# Substitutions in a nanobody modelled against a Roseibium calcium-binding protein

The surface covered by the nanobody is a run of strands and adjoining loops, where exposed tyrosines and small side chains lie beside an arginine and several aspartates. It belongs to a calcium-binding protein from Roseibium sp. RKSG952, and the sequence shown may be a single domain of that protein. All structures and outcomes here come from computation, and none from experiment.

Target sequence: MSNSDDGITIEIDDGSGTVTFSDGTTGTFSDFESFVGTGSDDTFYADTGDTSYDGGDGTDTIDFSHEMGGVAVSLDEDGGSVRFHDGTTATFSNMEVVDGTEYNDIFYAGSGGYTISGDDGNDALYITSTEDYTITYSDDDDTSGTITFEDGSEVVFDSIENIYGGASDGTTVTDYDLY

Starting nanobody: QVQLVESGGGLVQAGGSLRLSCAASGRTSGLFPMGWFRQAQGKEREFVATIIFFIDLTYYTNSVKGRFTISRDDATNTVYLQMNSLKPEDTAIYYCAATDDYGTGGPDNPGEYDYWGQGTQVTVSS

The two are predicted to dock like this:
């Protein structure tokens, strides 16, 4: 299990950034286009622009909650990409946790082992896998649950108001062909 | 500020093919679902196909899969609907639709699309 006490928090704001280390000390930076985390649990507060983020080892979070509009996020086994409200995009890899915005967000995910939170807003998750899957909702919250794929990987979700996928498992999805 | 213009409709015999085009103009940055809906006389507007530009995923209503193909040309902000093996029941006005908002009600919900074309008539004779 990763030691979250050794991780860093990186926050991007309008072309500049702050890194906060596990002991509470901070540094600042500017003009970086890529960020690489530590071997521990790291958190990246992303901002618009062409940036790449690599969480490294550990359980790492990319967090969009500081954005001024909703995001569209695509996730696969090799990593992910995000389209921001201003149309710019970023890429990320080695992230296990994805936190949305307070706005309407769209997540596209298949097998790959992610934890996804939509946070506030009306959020949707599109299941992009062609594998069979099962959705198990939380007992008292139909916006949270776990999607289990044939390969045993899981997407754990919360604060997702709508889930869409193919017709493979018969859950309440529209009958579409995935690309 | 976005305008969508369909073309390519017409009269065709059953078994034939047509290719519809939808050209987007104006402020087209940020458009990321674009799709096709159709409305036959006396019926509600129904979903046909959509493409998600961001990741190039495509969605089709069941009655057209294997016969229709949606595609896009990023350089011209144009989406195409190749319609093969046409049937009389495909007769309808075909509308292009798009949005730049992050709508979450699904690709088949016309309420999730902010911009619509004027429509192009497709008539398939038996």
């Amino acid at each position: 299990m990763s030691n979250s006490d050794d991780g860093i928090t990186i926050e991007i704001d309008d072309g500049s950034g702050t890194v906060t280390f596990s002991d509470g000390t901070t540094g600042t930076f500017s003009d970086f286009e890529s960020f690489v985390g530590t071997g521990s649990d790291d958190t990246f507060y992303a901002d618009t622009g062409d940036t790449s983020y690599d969480g490294g080892d550990g359980t790492d979070t990319i967090d969009f909650s500081h954005e001024m509009g909703g995001v569209a996020v695509s996730l696969d086994e090799d990593g992910g990409s995000v389209r921001f409200h201003d149309g710019t995009t970023a890429t990320f890899s080695n992230m296990e946790v994805v936190d949305g915005t307070e706005y309407n967000d769209i997540f596209y995910a298949g097998s790959g082992g992610y934890t996804i939170s939509g946070d506030d807003g009306n959020d949707a998750l599109y299941i992009t896998s062609t594998e069979d899957y099962t959705i198990t909702y939380s007992d008292d919250d139909d916006t949270s649950g776990t999607i289990t794929f044939e390969d045993g990987s899981e997407v754990v979700f919360d604060s997702i108001e709508n889930i869409y996928g193919g017709a493979s498992d018969g859950t309440t999805v529209t009958d579409y062909d995935l690309y | 500020q976005v305008q969508l213009v369909e073309s390519g409709g017409g009269l065709v015999q059953a078994g034939g093919s047509l290719r519809l085009s939808c050209a987007a103009s104006g402020r087209t940055s940020g458009l990321f679902p674009m799709g096709w809906f159709r409305q036959a006389q006396g019926k509600e507007r129904e979903f046909v196909a959509t493409i998600i530009f961001f990741i190039d995923l495509t969605y089709y209503t069941n009655s057209v899969k294997g016969r229709f193909t949606i595609s896009r040309d990023d350089a011209t902000n144009t989406v195409y609907l190749q319609m093969n093996s046409l049937k009389p029941e495909d007769t309808a006005i075909y509308y292009c639709a798009a949005t730049d908002d992050y709508g979450t009600g699904g690709p088949d919900n016309p309420g999730e699309y902010d911009y619509w074309g004027q429509g192009t008539q497709v008539t398939v004779s038996s």

Numbering is sequential along each chain, and residues are the binder's unless assigned to the target. Initially, CDR1 lies against target Arg83, CDR2 reaches from target Ala72 across Tyr108 to the C-terminus, and CDR3 extends from target Gly70 to Tyr176. Each trial modifies the best design so far, called the reference, and is compared with it.

## 1. Phe54→Gln

Phe54→Gln gives a poorer predicted binder than the starting design. In CDR2, Phe54 rests against target Ala72, Ser74 and Arg83. The variant cannot be placed reliably, so its contacts are unknown, but a flexible, polar amide probably covers this patch less well than a flat ring.

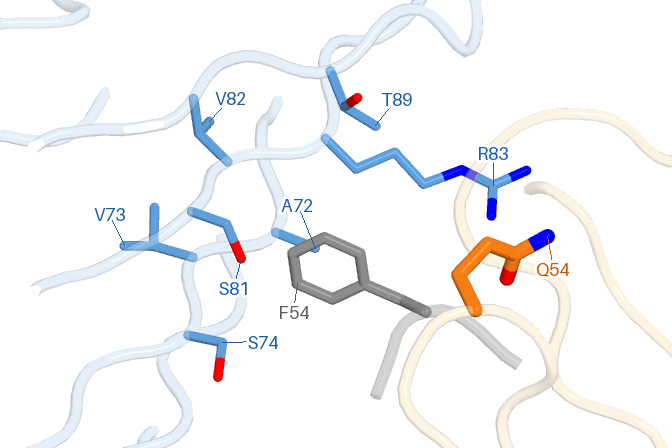
Phe54→Gln overlaid on the reference pose, with the old side chain gray, the new one orange and target residues, including Ala72, Ser74 and Arg83, blue. Throughout, dashed lines are the polar contacts of just the one model drawn; the text goes by what most predictions agree on, which may be fewer bonds.

## 2. Phe32→Trp/Phe54→Leu

The pair Phe32→Trp/Phe54→Leu ranks lower than the reference. Phe32 of CDR1 and Phe54 both touch target Ala72 and Arg83, and no dependable binding geometry emerges once they are replaced. Tryptophan may crowd the site, or leucine may cover too little of it; the trial does not separate these effects.

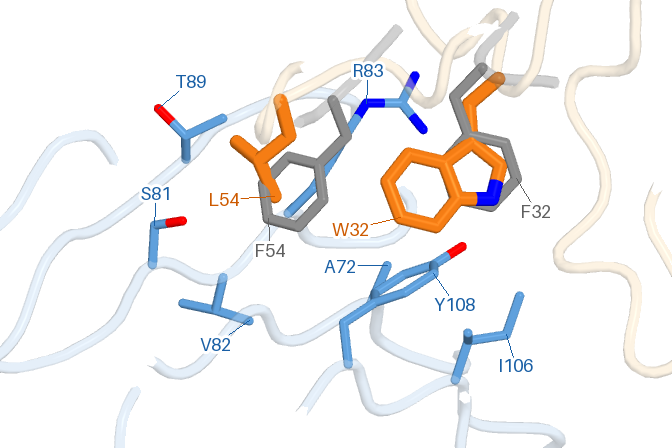
Phe32→Trp/Phe54→Leu beside target Ala72, Arg83 and Tyr108.

## 3. Thr104→Phe

Thr104→Phe is predicted to weaken binding greatly. This CDR3 threonine nestles against target Asn122, Asp123 and Ala124, hydrogen-bonding to the side chain and backbone of that asparagine, while its own backbone bonds to target Tyr164. The variant's placement is uncertain. Phenylalanine lacks a hydroxyl and is plausibly too large for this polar niche.

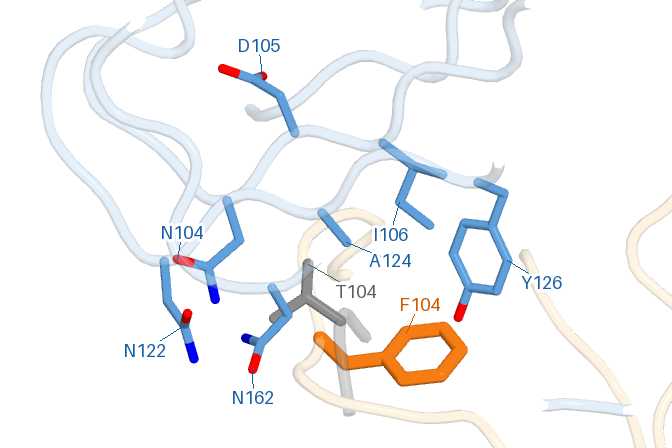
Thr104→Phe with target Asn122, Ala124 and Tyr126.

## 4. Phe54→Arg/Tyr59→Asn

With Phe54→Arg/Tyr59→Asn, the design ranks far lower. CDR2 loses both the ring beside target Arg83 and the ring of Tyr59, which leans on target Tyr176 and Leu178. The modelled complex is too uncertain to show new contacts. Repulsion between the arginines and reduced nonpolar contact at position 59 could each contribute.

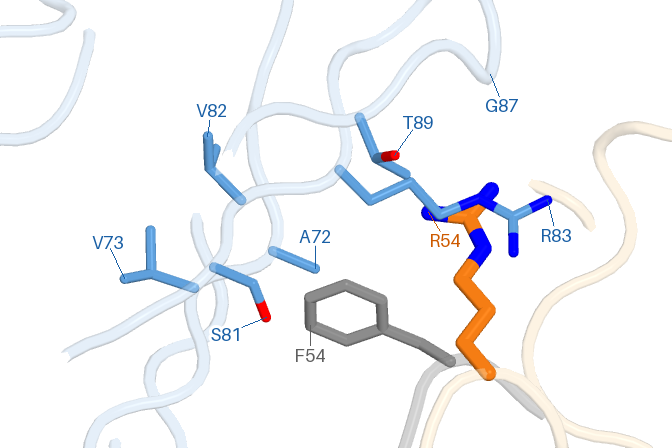
Phe54→Arg superimposed on the reference pose, near target Ala72, Arg83 and Thr89.

## 5. Tyr59→Asp/Pro107→Lys

Tyr59→Asp/Pro107→Lys makes a much poorer predicted binder. Tyr59 and the CDR3 residue Pro107 both meet target Tyr176, and the proline also touches target Tyr126. The variant has no well-defined position on the target. Charged groups are costly to remove from water, which may disfavor the pair on this aromatic surface.

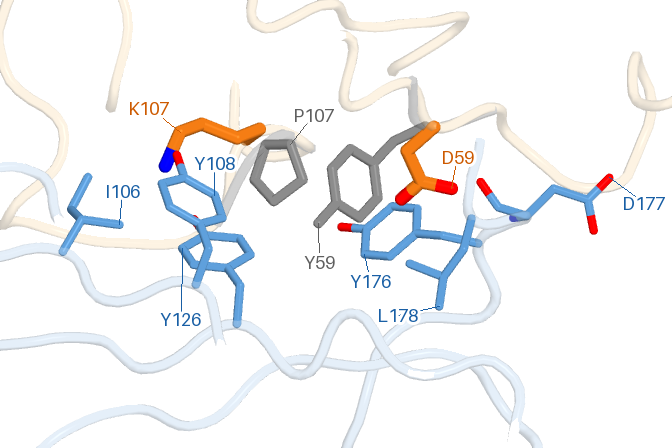
Tyr59→Asp/Pro107→Lys overlaid on the reference pose, with target Tyr126, Tyr176 and Leu178.

## 6. Tyr59→Arg/Thr104→Tyr

Binding is predicted to weaken sharply with Tyr59→Arg/Thr104→Tyr. Arginine replaces the ring beside target Tyr176 and Leu178, tyrosine replaces the small residue at target Asn122, and no trustworthy arrangement results. The outcome is consistent with a size limit at position 104, as in trial 3, although the arginine may share responsibility.

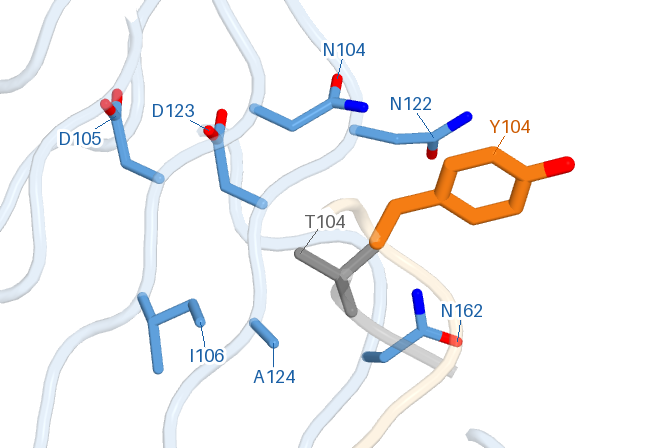
Thr104→Tyr beside target Asn122, Asp123 and Ala124.

## 7. Gly30→Leu/Gly103→Gln

Gly30→Leu/Gly103→Gln yields a better predicted binder. In CDR1, Leu30 keeps the backbone hydrogen bond to target Arg83 and adds contact with target Asp86. In CDR3, where Gly103 only grazes target Ile106, Gln103 forms a backbone hydrogen bond to target Tyr126. Phe32 also gains contact with target Tyr108.

Beyond adding contacts, replacing glycines may make the loops easier to order on binding. Neither substitution can be credited alone, and both are carried into the new reference.

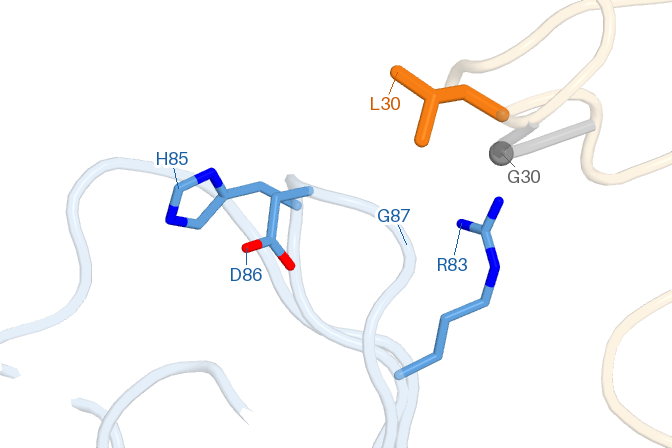
Gly30→Leu with target Arg83, His85 and Asp86.

## 8. Tyr59→Asp/Tyr102→Ala

Tyr59→Asp/Tyr102→Ala ranks below the new reference and is not kept. Tyr102 of CDR3 covers target Gly70, Val71, Ala72 and Ile106, and hydrogen-bonds to the target's Arg83 side chain and Arg83 and Phe84 backbone. Alanine loses those bonds and touches only target Asn104 and Ile106.

Tyr59, which in this reference lies against target Tyr126, gives way to an aspartate that hydrogen-bonds to it, and Ile52 gains contact with target Tyr108. These gains apparently fail to offset the loss of the rings.

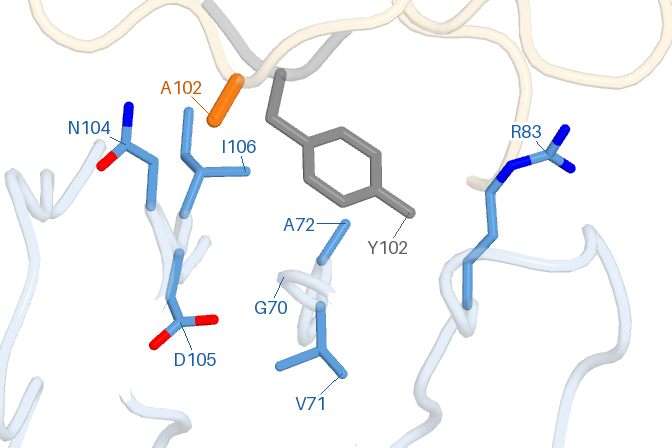
Tyr102→Ala among target Gly70, Val71, Ala72, Arg83 and Ile106.

## 9. Phe32→Leu/Leu57→Phe

A far poorer predicted binder results from Phe32→Leu/Leu57→Phe. Phe32 bridges target Ala72, Arg83 and Tyr108, whereas leucine reaches only the arginine. In CDR2, position 57 stays against target Ala167 but trades target Tyr108 for Thr128. Tyr102 also loses its hydrogen bond to the side chain of target Arg83. Both substituted positions thus withdraw from target Tyr108, which may explain the size of the drop.

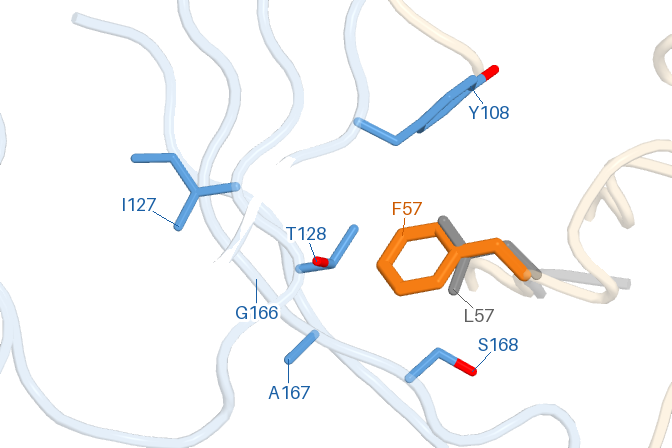
Leu57→Phe near target Tyr108, Thr128 and Ala167.

## 10. Leu31→Gln/Leu57→Thr

The variant Leu31→Gln/Leu57→Thr ranks much lower. Leu31 of CDR1 merely brushes target Arg83, while Leu57 sits against target Tyr108 and Ala167. How the variant would dock is unresolved. Threonine may be too short to replace Leu57, but a role for Leu31 in shaping its loop cannot be excluded.

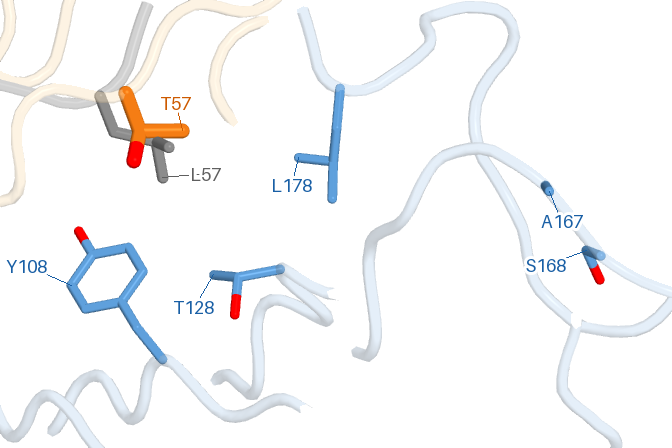
Leu57→Thr with target Tyr108, Thr128 and Ala167.

## 11. Thr104→Phe

Applied to the current reference, Thr104→Phe is again predicted to weaken binding severely. Thr104 still fits against target Asn122, Asp123 and Ala124 and hydrogen-bonds to the asparagine, and its backbone now bonds to target Asn162 as well as Tyr164. The variant once more lacks a reliable placement. The same outcome in both backgrounds suggests that a bulky ring keeps this part of CDR3 from approaching its partners.

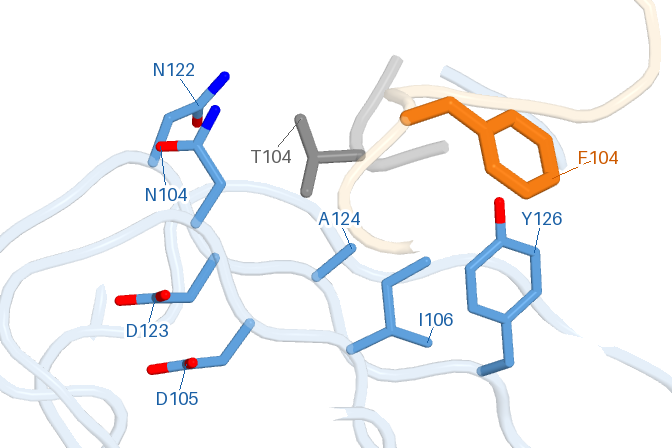
Thr104→Phe superimposed on the reference pose, beside target Asn122, Asp123 and Ala124.

## 12. Pro33→Ala

Pro33→Ala ranks higher and is carried forward. Neither residue at this CDR1 position makes lasting contact with the target. Elsewhere, Tyr102 gains a hydrogen bond to the backbone of target Gly70 and loses one to that of target Phe84. The contacts do not explain the improvement; removing proline's backbone constraint may let neighboring residues settle differently.

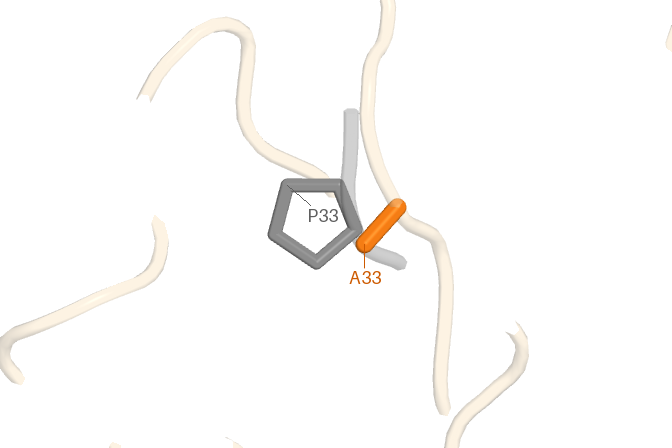
Pro33→Ala, with no target residue near enough to be drawn.

## 13. Pro107→Val

Pro107→Val is predicted to strengthen binding and joins the reference. Before the change, Pro107 touches target Tyr126 and Val173. Valine lies against target Tyr126 and Tyr176 and forms backbone hydrogen bonds to both. Unlike proline, it has a backbone NH and more conformational freedom, which probably help these bonds form while the side chain stays compact and nonpolar. Lysine also frees that NH in trial 5, but it is long, charged and accompanied by another substitution.

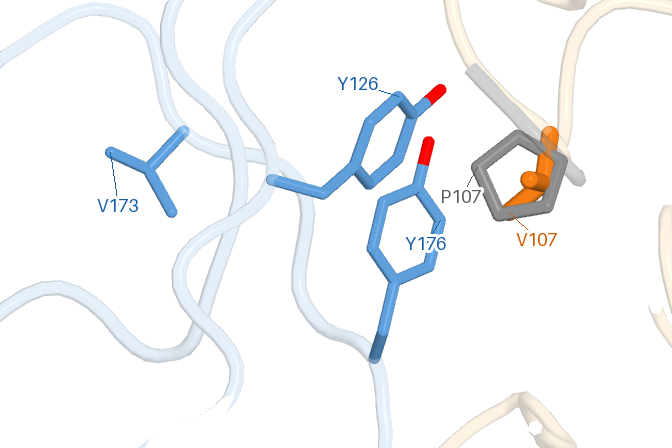
Pro107→Val with target Tyr126, Val173 and Tyr176.

## 14. Phe32→Tyr

Phe32→Tyr leaves predicted binding essentially unchanged, and the reference keeps phenylalanine. Tyrosine preserves the contacts with target Ala72, Arg83 and Tyr108 and adds a hydrogen bond to the last of these. That bond may only repay the cost of taking the hydroxyl out of water.

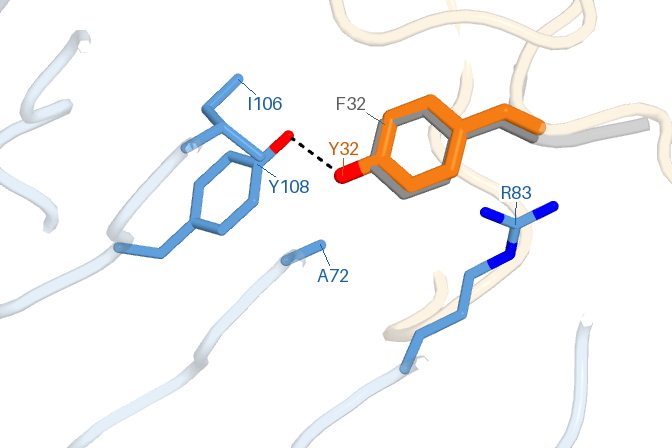
Phe32→Tyr beside target Ala72, Arg83 and Tyr108.

## 15. Ile55→Pro

Ile55→Pro ranks about level with the reference and is not adopted. Either residue at this CDR2 position contacts target Ser74 and Tyr108. With proline, Phe54 loses touch with target Val73, and Tyr102 loses its hydrogen bond to the side chain of target Arg83. The loop appears to accommodate proline, and the result suggests that this bond is dispensable here.

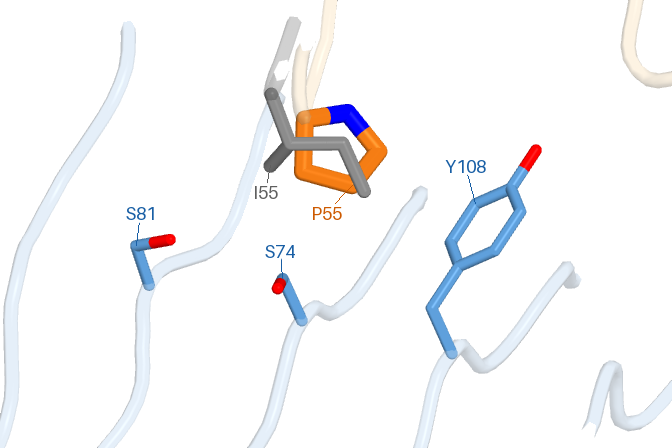
Ile55→Pro near target Ser74, Ser81 and Tyr108.

## Final design and target preferences

The best design is that of trial 13, which carries Gly30→Leu/Pro33→Ala/Gly103→Gln/Pro107→Val. It ranks far higher than the starting nanobody, and its interface is predicted with confidence.

Final sequence: QVQLVESGGGLVQAGGSLRLSCAASGRTSLLFAMGWFRQAQGKEREFVATIIFFIDLTYYTNSVKGRFTISRDDATNTVYLQMNSLKPEDTAIYYCAATDDYQTGGVDNPGEYDYWGQGTQVTVSS

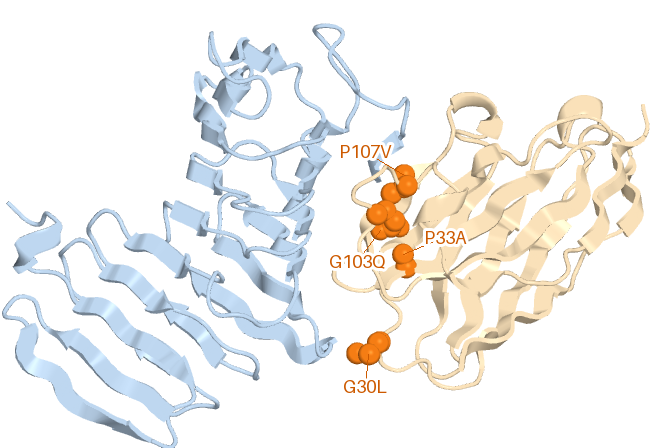
The final complex, with the target pale blue, the binder pale orange and side chains that differ from the start as orange spheres.

Around target Ala72 and Arg83, the predictions favor aromatic side chains at binder positions 32, 54 and 102. Phenylalanine and tyrosine serve about equally at 32, while the evidence against smaller residues at 32 and 102 comes from paired substitutions. Target Tyr108 appears to suit nonpolar neighbors: Phe32, Leu57, and isoleucine or proline at 55.

Along target Tyr126, Asn162, Tyr164 and Tyr176, the modelled interface relies largely on backbone hydrogen bonds from binder residues 103 to 108. Here the predictions favor small threonine at 104 and compact valine at 107. They also favor Leu30 together with Gln103, and alanine at 33. Every retained substitution replaces a glycine or proline, suggesting that loop backbone behavior matters alongside side-chain fit.

At the target's C-terminal end, Tyr59 meets target Tyr176 and Leu178, Thr58 pairs with the backbone of target Tyr179, and Lys65 forms a salt bridge with target Asp177. Positions 58 and 65 are untested, and every replacement of Tyr59 ranks lower, though always in combination. Overall, the predictions argue against large rings at 104 and glutamine at 54 and, less directly, against exchanging the rings and nonpolar side chains at 54, 57, 59 and 107 for charged or small polar ones.